Client: The target is a bacterial PhzF family phenazine biosynthesis protein.

Target sequence: MLRRQAPLERGVRGAPVGRRADPPGDRDARPQRGRGEGHVVTRTHPPQVASVGLPFLIAELKSRSALERARVNMDGLDALVAEKVTPDVHLYVHSKDEFDLRARMFAPLDGVPEDPATGSANCVLAGLLSHLDEKPDGSFSWRIAQGVEMGRPSTLEARAEKRGGTVEAIRIGGASVMVSEGFIEVG

Starting minibinder sequence: MRVRIYDGGSHIVINIRLKIDGKEYFGQFAYNRSLVPNLEELRKVLKKALREVREELPGLKIPVDDI

Computed backbone of the complex, before any changes:
């Protein structure tokens, strides 16, 4: 287990309940710092570290346009590391088309400038979103587009099971197995 | 088929990777740690994860029964 004890405190299982005032950059330190015009949503949750194993800084953006404009700011990532925050950033938006979510993942300090399909990050995202849902029980599903902005579009299907307020299980895959059907249709 | 299992702290994570006809496929499953307190329960969630992959890829031989 990484040092994400703080992100997983307060009963969040699969995604920590970050203190919304805790993220030092309510709207900063993500690839959008260098743009100055990036818009981070804080109403539903602040940018926060979440993990089911590998930690990711999860942030919601206001629009697909903001997601498309997002770029890495290396000084911002270095500042995150200096503050002991993961520099692995997973940005997403809610979408009203054939996808429920659109996402981008940046981890340049791990040698991955942008990743076209990140199972671990979207697993964390699904855990966070199911945790934040007011229903204490249920099955949740999201169809997620990733890699579109880098020209390597991928489709992931996320499912989460929640019982008694606890996120019991999360899974990420394609329509059956993400790569077999989604990638064939996309690539 | 490759299966990697690790303790993520909050969840036990199972990564399943398949290579079929030169293409790679993957699935990731995270089960709440409180539901996997021991090896017997780990075996159960592993079988569940493998069954789900088998059901999504009919005709693919996955050795769920050997676990």
């Amino acid at each position: 287990m990484l040092r994400r004890q703080a992100p997983l405190e307060r009963g969040v299982r699969g995604a920590p309940v970050g203190r919304r005032a805790d993220p030092p950059g309510d709207r900063d330190a993500r690839p959008q710092r260098g743009r100055g015009e990036g818009h981070v949503v804080t109403r539903t949750h602040p940018p926060q570290v979440a993990s089911v194993g590998l930690p990711f800084l999860i942030a919601e953006l206001k629009s697909r346009s903001a997601l498309e404009r997002a770029r890495v700011n290396m000084d911002g990532l270095d500042a995150l590391v200096a503050e002991k925050v993961t520099p692995d950033v997973h940005l997403y938006v809610h979408s009203k088309d054939e996808f429920d979510l659109r996402a981008r993942m940046f981890a340049p300090l791990d040698g991955v400038p942008e990743d076209p399909a990140t199972g671990s990050a979207n697993c964390v995202l699904a855990g966070l979103l199911s945790h934040l849902d007011e229903k204490p029980d249920g099955s949740f599903s999201w169809r997620i587009a990733q890699g579109v902005e880098m020209g390597r579009p991928s489709t992931l299907e996320a499912r989460a099971e929640k019982r008694g307020g606890t996120v019991e299980a999360i899974r990420i895959g394609g329509a059956s197995v993400m790569v077999s059907e989604g990638f064939i249709e996309v690539g | 088929m490759r299966v990697r299992i690790y303790d993520g702290g909050s969840h036990i994570v199972i990564n399943i990777r398949l290579k079929i006809d030169g293409k790679e496929y993957f699935g990731q499953f995270a089960y709440n740690r409180s539901l996997v307190p021991n090896l017997e329960e780990l075996r159960k969630v592993l079988k569940k994860a493998l069954r789900e992959v088998r059901e999504e890829l009919p005709g693919l031989k996955i050795p769920v029964d050997d676990i």

Consultant: Every structure and binding outcome discussed here is a computational prediction rather than a measurement.

Client: The first candidate is Glu24→Tyr, in the binder's third strand. How does it fare?

Consultant: Predicted binding is essentially unchanged. Glu24 has no lasting contact with the target, and although the pose shifts, the tyrosine only grazes target Val179. The starting design remains the incumbent, the best so far.

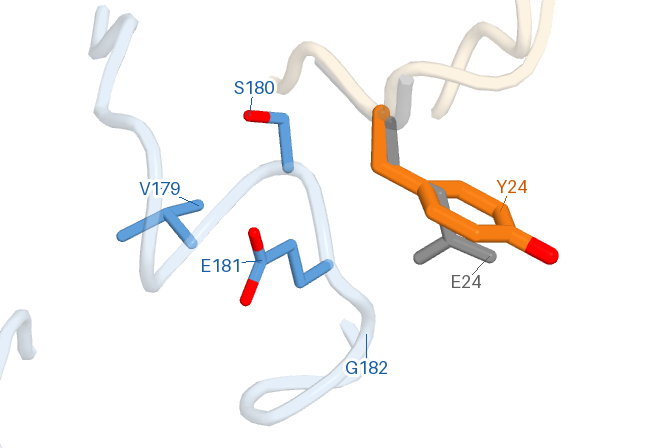
Glu24→Tyr by target Val179, Ser180, Glu181 and Gly182, with the old binder overlaid on the new pose (old side chain gray, new orange, target blue). Throughout, dashed lines are the polar contacts of just the one model drawn; only those that persist from model to model count as bonds in the text.

Client: What about Tyr25→Phe/Phe26→Ile/Asn32→Gln, along the same strand?

Consultant: Predicted affinity is lower, so the incumbent stays. In it, binder Phe26 rests against target Gly119 and Leu156, binder Asn32 pairs backbones with target Glu168, and Tyr25 has no steady partner. The candidate has no reliable pose, so its contacts cannot tell us which mutation is responsible.

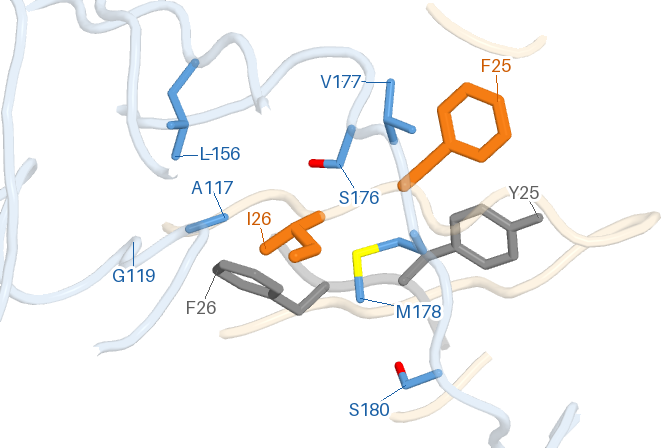
Phe26→Ile and Tyr25→Phe, with target residues including Gly119, Leu156 and Val177.

Client: And Ser10→Asp/His11→Phe/Glu24→Tyr?

Consultant: This candidate is predicted to bind better and becomes the incumbent. The pose shifts, and binder loop position 10 gives up packing on target Leu8 and a hydrogen bond to the Ser51 backbone. In the binder's second strand, His11 contacts target Val52 and hydrogen-bonds to the Val167 backbone, whereas Phe11 nestles against Val52, Val167 and Ile170. Binder Tyr24 only skims the target. A nonpolar ring plausibly suits that hydrophobic patch, but no single mutation can take the credit.

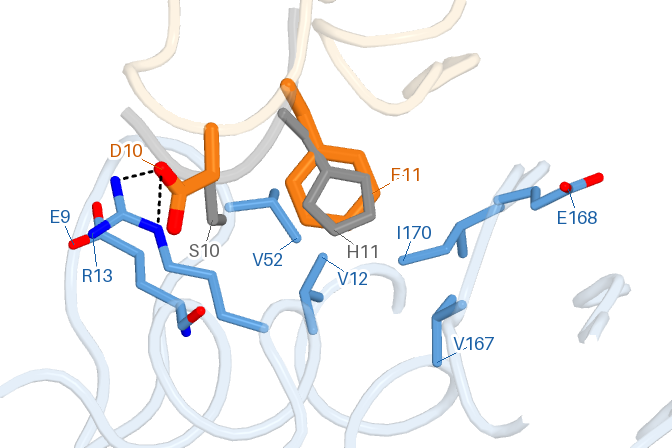
His11→Phe and Ser10→Asp, with target residues including Val52, Val167 and Ile170.

Client: On that background, what does Gly9→Val/Tyr24→Phe/Phe29→Leu do?

Consultant: It is predicted to impair binding and is dropped. Binder loop position 9 has no steady contact either way, Phe24 brushes target Val177, and Leu29 lies against target Arg171 as Phe29 does. The pose moves, and binder Tyr25 loses its packing on target Ala175. That movement or the lost ring at 29 could be the cost.

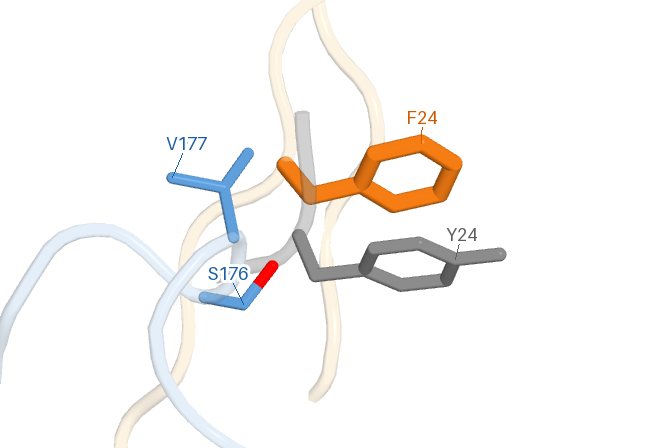
Tyr24→Phe beside target Ser176 and Val177.

Client: What happens with Leu35→Trp, in a binder loop?

Consultant: The modelled interaction gets weaker, so leucine stays. Leu35 sits against target Glu168, and tryptophan reaches Thr166 as well, with a shift in pose. Perhaps accommodating the bulky ring disturbs the fit elsewhere: more contact need not help.

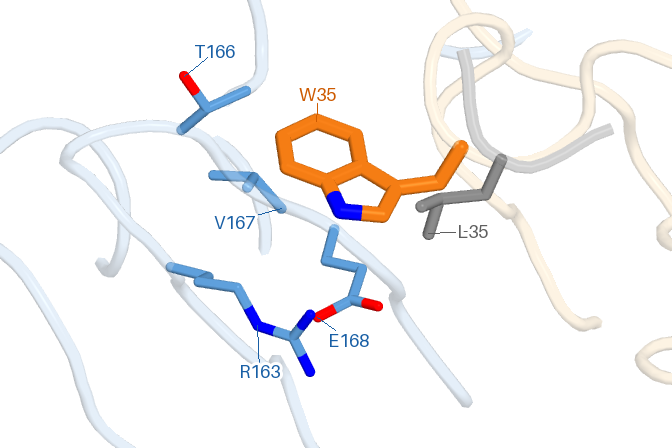
Leu35→Trp near target Arg163, Thr166, Val167 and Glu168.

Client: How about Gly27→Ser, in the third strand?

Consultant: Predicted binding is improved, and Ser27 joins the incumbent. Glycine makes only glancing contact with target Ile172 and Gly173, while serine hydrogen-bonds to target Arg171. Binder Glu52 also gains a salt bridge to target Arg159, and binder Lys23 meets target Val177. A small polar side chain seems well placed to engage Arg171 without crowding the strand.

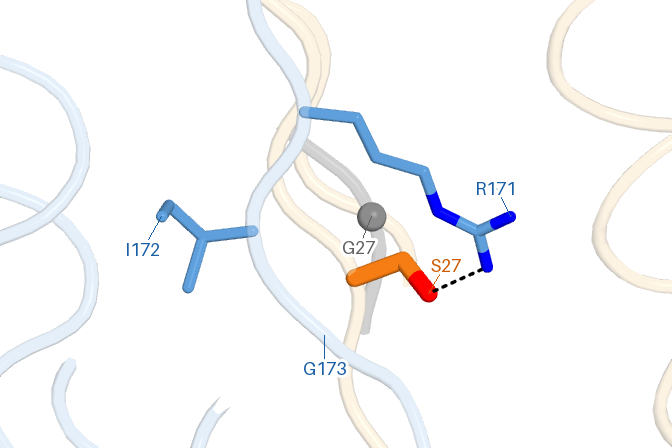
Gly27→Ser alongside target Arg171, Ile172 and Gly173.

Client: And Tyr25→Phe on its own?

Consultant: Predicted affinity is about the same, and Tyr25 is retained. The tyrosine grazes target Gly174, and phenylalanine settles onto Ala175, but binder Lys23 loses target Val177. The hydroxyl appears to matter little.

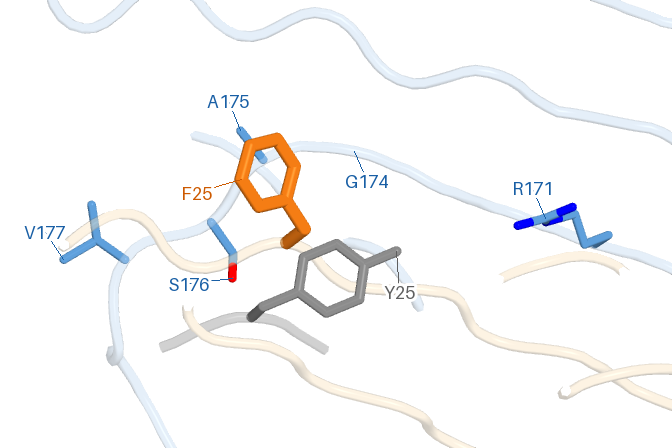
Tyr25→Phe, with target residues including Gly174, Ala175 and Val177.

Client: What comes of Asp10→Asn/Phe11→Leu/Leu35→Ile?

Consultant: The candidate is predicted to bind worse and is set aside. In the incumbent, Phe11 contacts target Met1, Val52, Val167 and Ile170, but leucine keeps only Val52. Binder Asn10 has no steady partner, Ile35 still meets target Glu168, and binder Lys23 and Ala30 lose packing. Leucine may cover too little of the patch, though its effect is not isolated.

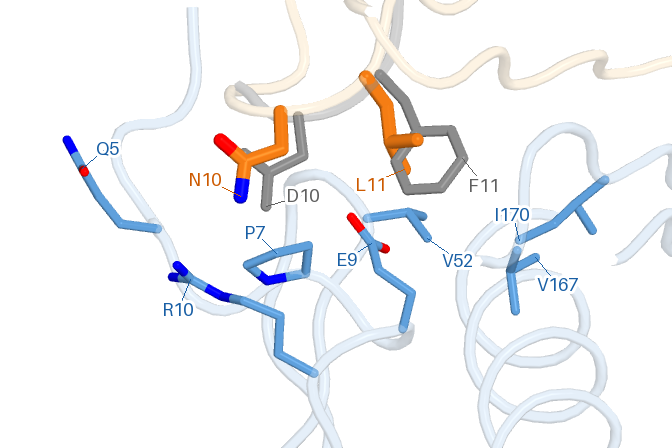
Phe11→Leu and Asp10→Asn, with target residues including Val52, Val167 and Ile170.

Client: What does Asp10→Tyr give?

Consultant: Predicted binding is effectively unchanged, so Asp10 stays. Aspartate hardly reaches target Met1, whereas tyrosine lies against target Arg3 and Pro7. Meanwhile binder Lys23 and Ala30 lose target Val177 and Val52, respectively, which may offset the new packing.

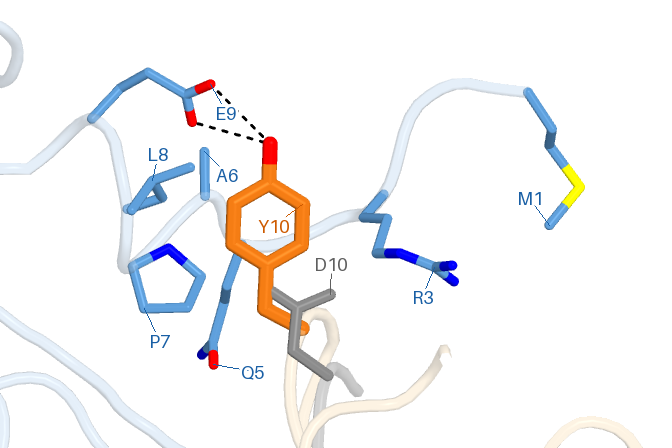
Asp10→Tyr, with target residues including Met1, Arg3 and Pro7.

Client: How does Phe11→Trp/Val13→Phe/Leu35→Lys compare?

Consultant: Its predicted affinity is lower, and the incumbent holds. Binder Trp11 keeps the hydrophobic patch while trading target Met1 for Glu168. Nearby in the second strand, Phe13 presses on target Val52 and Gly53, where valine just brushes Val52, and binder Lys35 adds a salt bridge to target Glu168. The pose shifts, with binder Phe26 gaining packing and Lys23 and Ala30 losing it. The larger rings may crowd the area around Val52, but the contacts do not settle the cause.

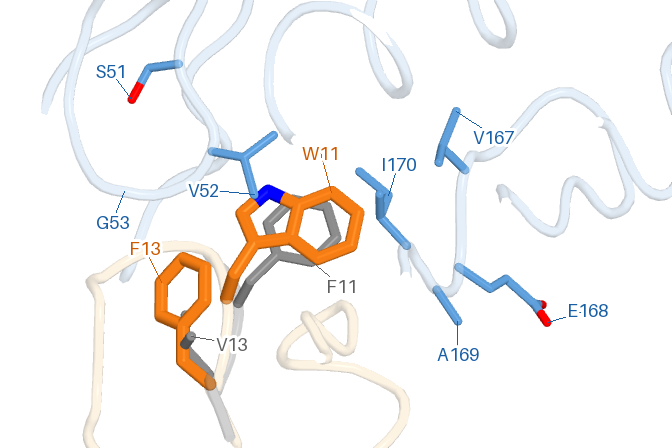
Phe11→Trp and Val13→Phe near target Val52, Gly53, Val167 and Ile170, with the old binder overlaid on the new pose.

Client: And Ser27→Gln/Tyr31→His/Asn32→Gln, all in the third strand?

Consultant: Predicted binding is reduced, so none is kept. Binder Gln27 preserves the hydrogen bond to target Arg171, but His31 only skims target Ala169, where Tyr31 packs. Gln32 retains backbone pairing with target Glu168 yet lacks Asn32's hydrogen bond to the Val167 backbone, possibly because it is too long. Elsewhere, binder Phe26 gains target Ala117 and binder Glu56 loses its salt bridge to target Arg159. Any of these losses could contribute.

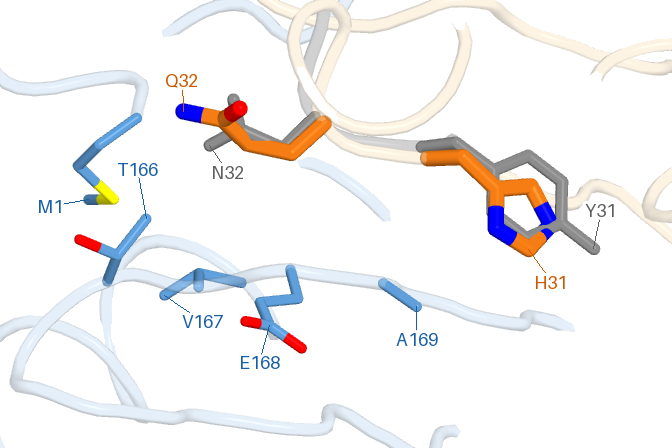
Asn32→Gln and Tyr31→His, with target residues including Val167, Glu168 and Ala169.

Client: What about Gln28→Met, in the middle of that strand?

Consultant: The modelled interaction gets stronger, making this the incumbent. Both residues pair backbones with target Ile172, but methionine also packs against Ser120 and Cys123 in a target helix. Binder Phe26 gains contact with Ile172, while Lys23 lets go of target Val177. A flexible, nonpolar side chain probably fits this surface better than a polar amide.

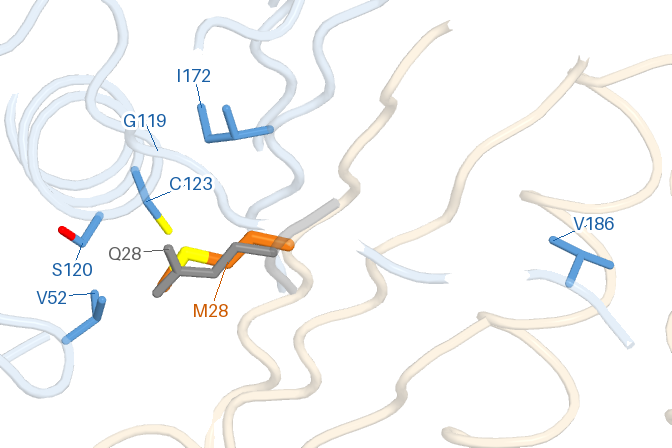
Gln28→Met, with target residues including Ser120, Cys123 and Ile172.

Client: Where does Phe26→Val/Met28→Tyr/Glu52→Ile lead?

Consultant: Predicted affinity is far lower, and the incumbent stands. Binder Phe26 packs against target Gly119, Leu156 and Ile172 through Gly174, and pairs backbones with Gly174. In the shifted pose, valine meets only target Val177. Tyr28 keeps its backbone bond but exchanges target Ser120 and Cys123 for Gly119. In the binder's first helix, Ile52 touches target Arg171 but cannot form Glu52's salt bridges to Arg159 and Arg171. Binder Ser27 loses its hydrogen bond too. Losing packing and charge pairing together probably explains the size of the drop.

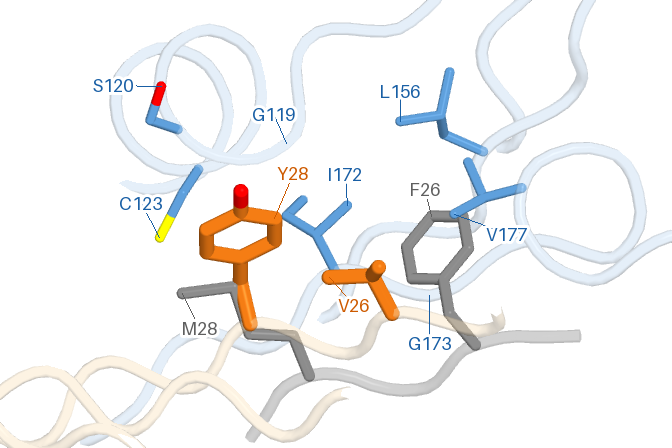
Phe26→Val and Met28→Tyr, with target residues including Gly119, Cys123, Leu156 and Val177.

Client: What is the effect of Lys19→Glu, in the second strand?

Consultant: The candidate is predicted to bind about as well, and Lys19 stays. Neither residue holds a contact with the target, which may be why reversing the charge matters little, even though binder Phe26 slips off target Ile172.

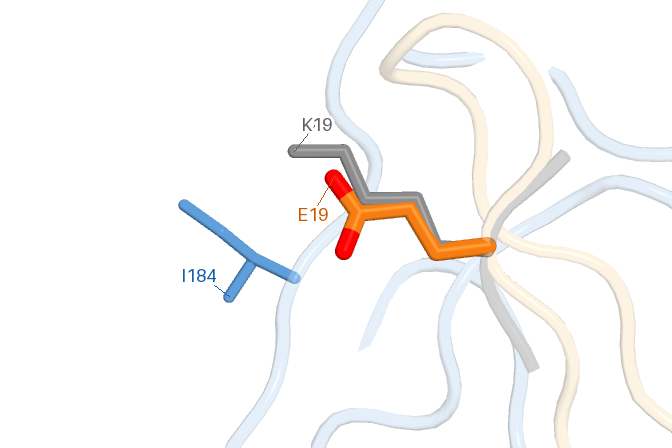
Lys19→Glu with target Ile184.

Client: And Arg4→Asn, in the first strand?

Consultant: The modelled interaction is about as strong, so the mutation is not adopted. Neither side chain engages the target. Binder Glu56 loses its salt bridge to target Arg159, suggesting that this particular pairing is dispensable.

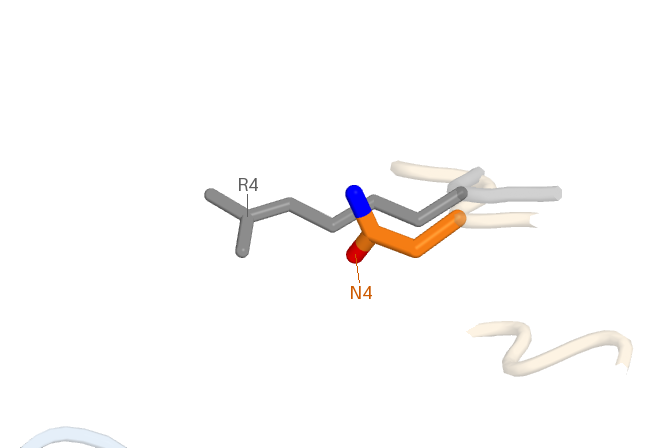
Arg4→Asn, with no target residue close enough to be drawn.

Client: Which design is best overall?

Consultant: The one carrying Ser10→Asp/His11→Phe/Glu24→Tyr/Gly27→Ser/Gln28→Met. It is predicted to bind far better than the starting design, with a confidently modelled interface.

Final sequence: MRVRIYDGGDFIVINIRLKIDGKYYFSMFAYNRSLVPNLEELRKVLKKALREVREELPGLKIPVDDI

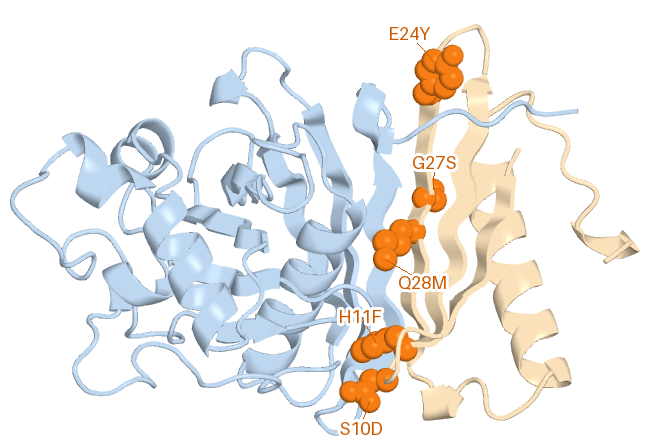
The final complex, with the target pale blue, the binder pale orange and side chains that differ from the start as orange spheres.

Client: So what does this target want from a binder?

Consultant: The predictions favor a strand that pairs its backbone with target Glu168, Ile170, Ile172 and Gly174, here through binder Asn32, Ala30, Met28 and Phe26. The clearest side-chain evidence, from single mutations, supports a small hydrogen-bonding residue at 27 for target Arg171 and a flexible nonpolar one at 28 for target Ser120 and Cys123.

Combined mutations suggest, less firmly, phenylalanine at 11 for target Val52, Val167 and Ile170, phenylalanine at 26 for target Gly119 and Leu156, and an acidic residue at 52 facing target Arg159 and Arg171. They are also consistent with keeping binder Phe29, Tyr31 and Asn32.

The predictions disfavor tryptophan at 35, and combinations that shrink the rings at 11 or 26, enlarge 11 and 13 together, or remove the charge at 52. The single mutations at binder positions 4, 10, 19, 24 and 25 leave predicted affinity about where it is, even when they add a contact.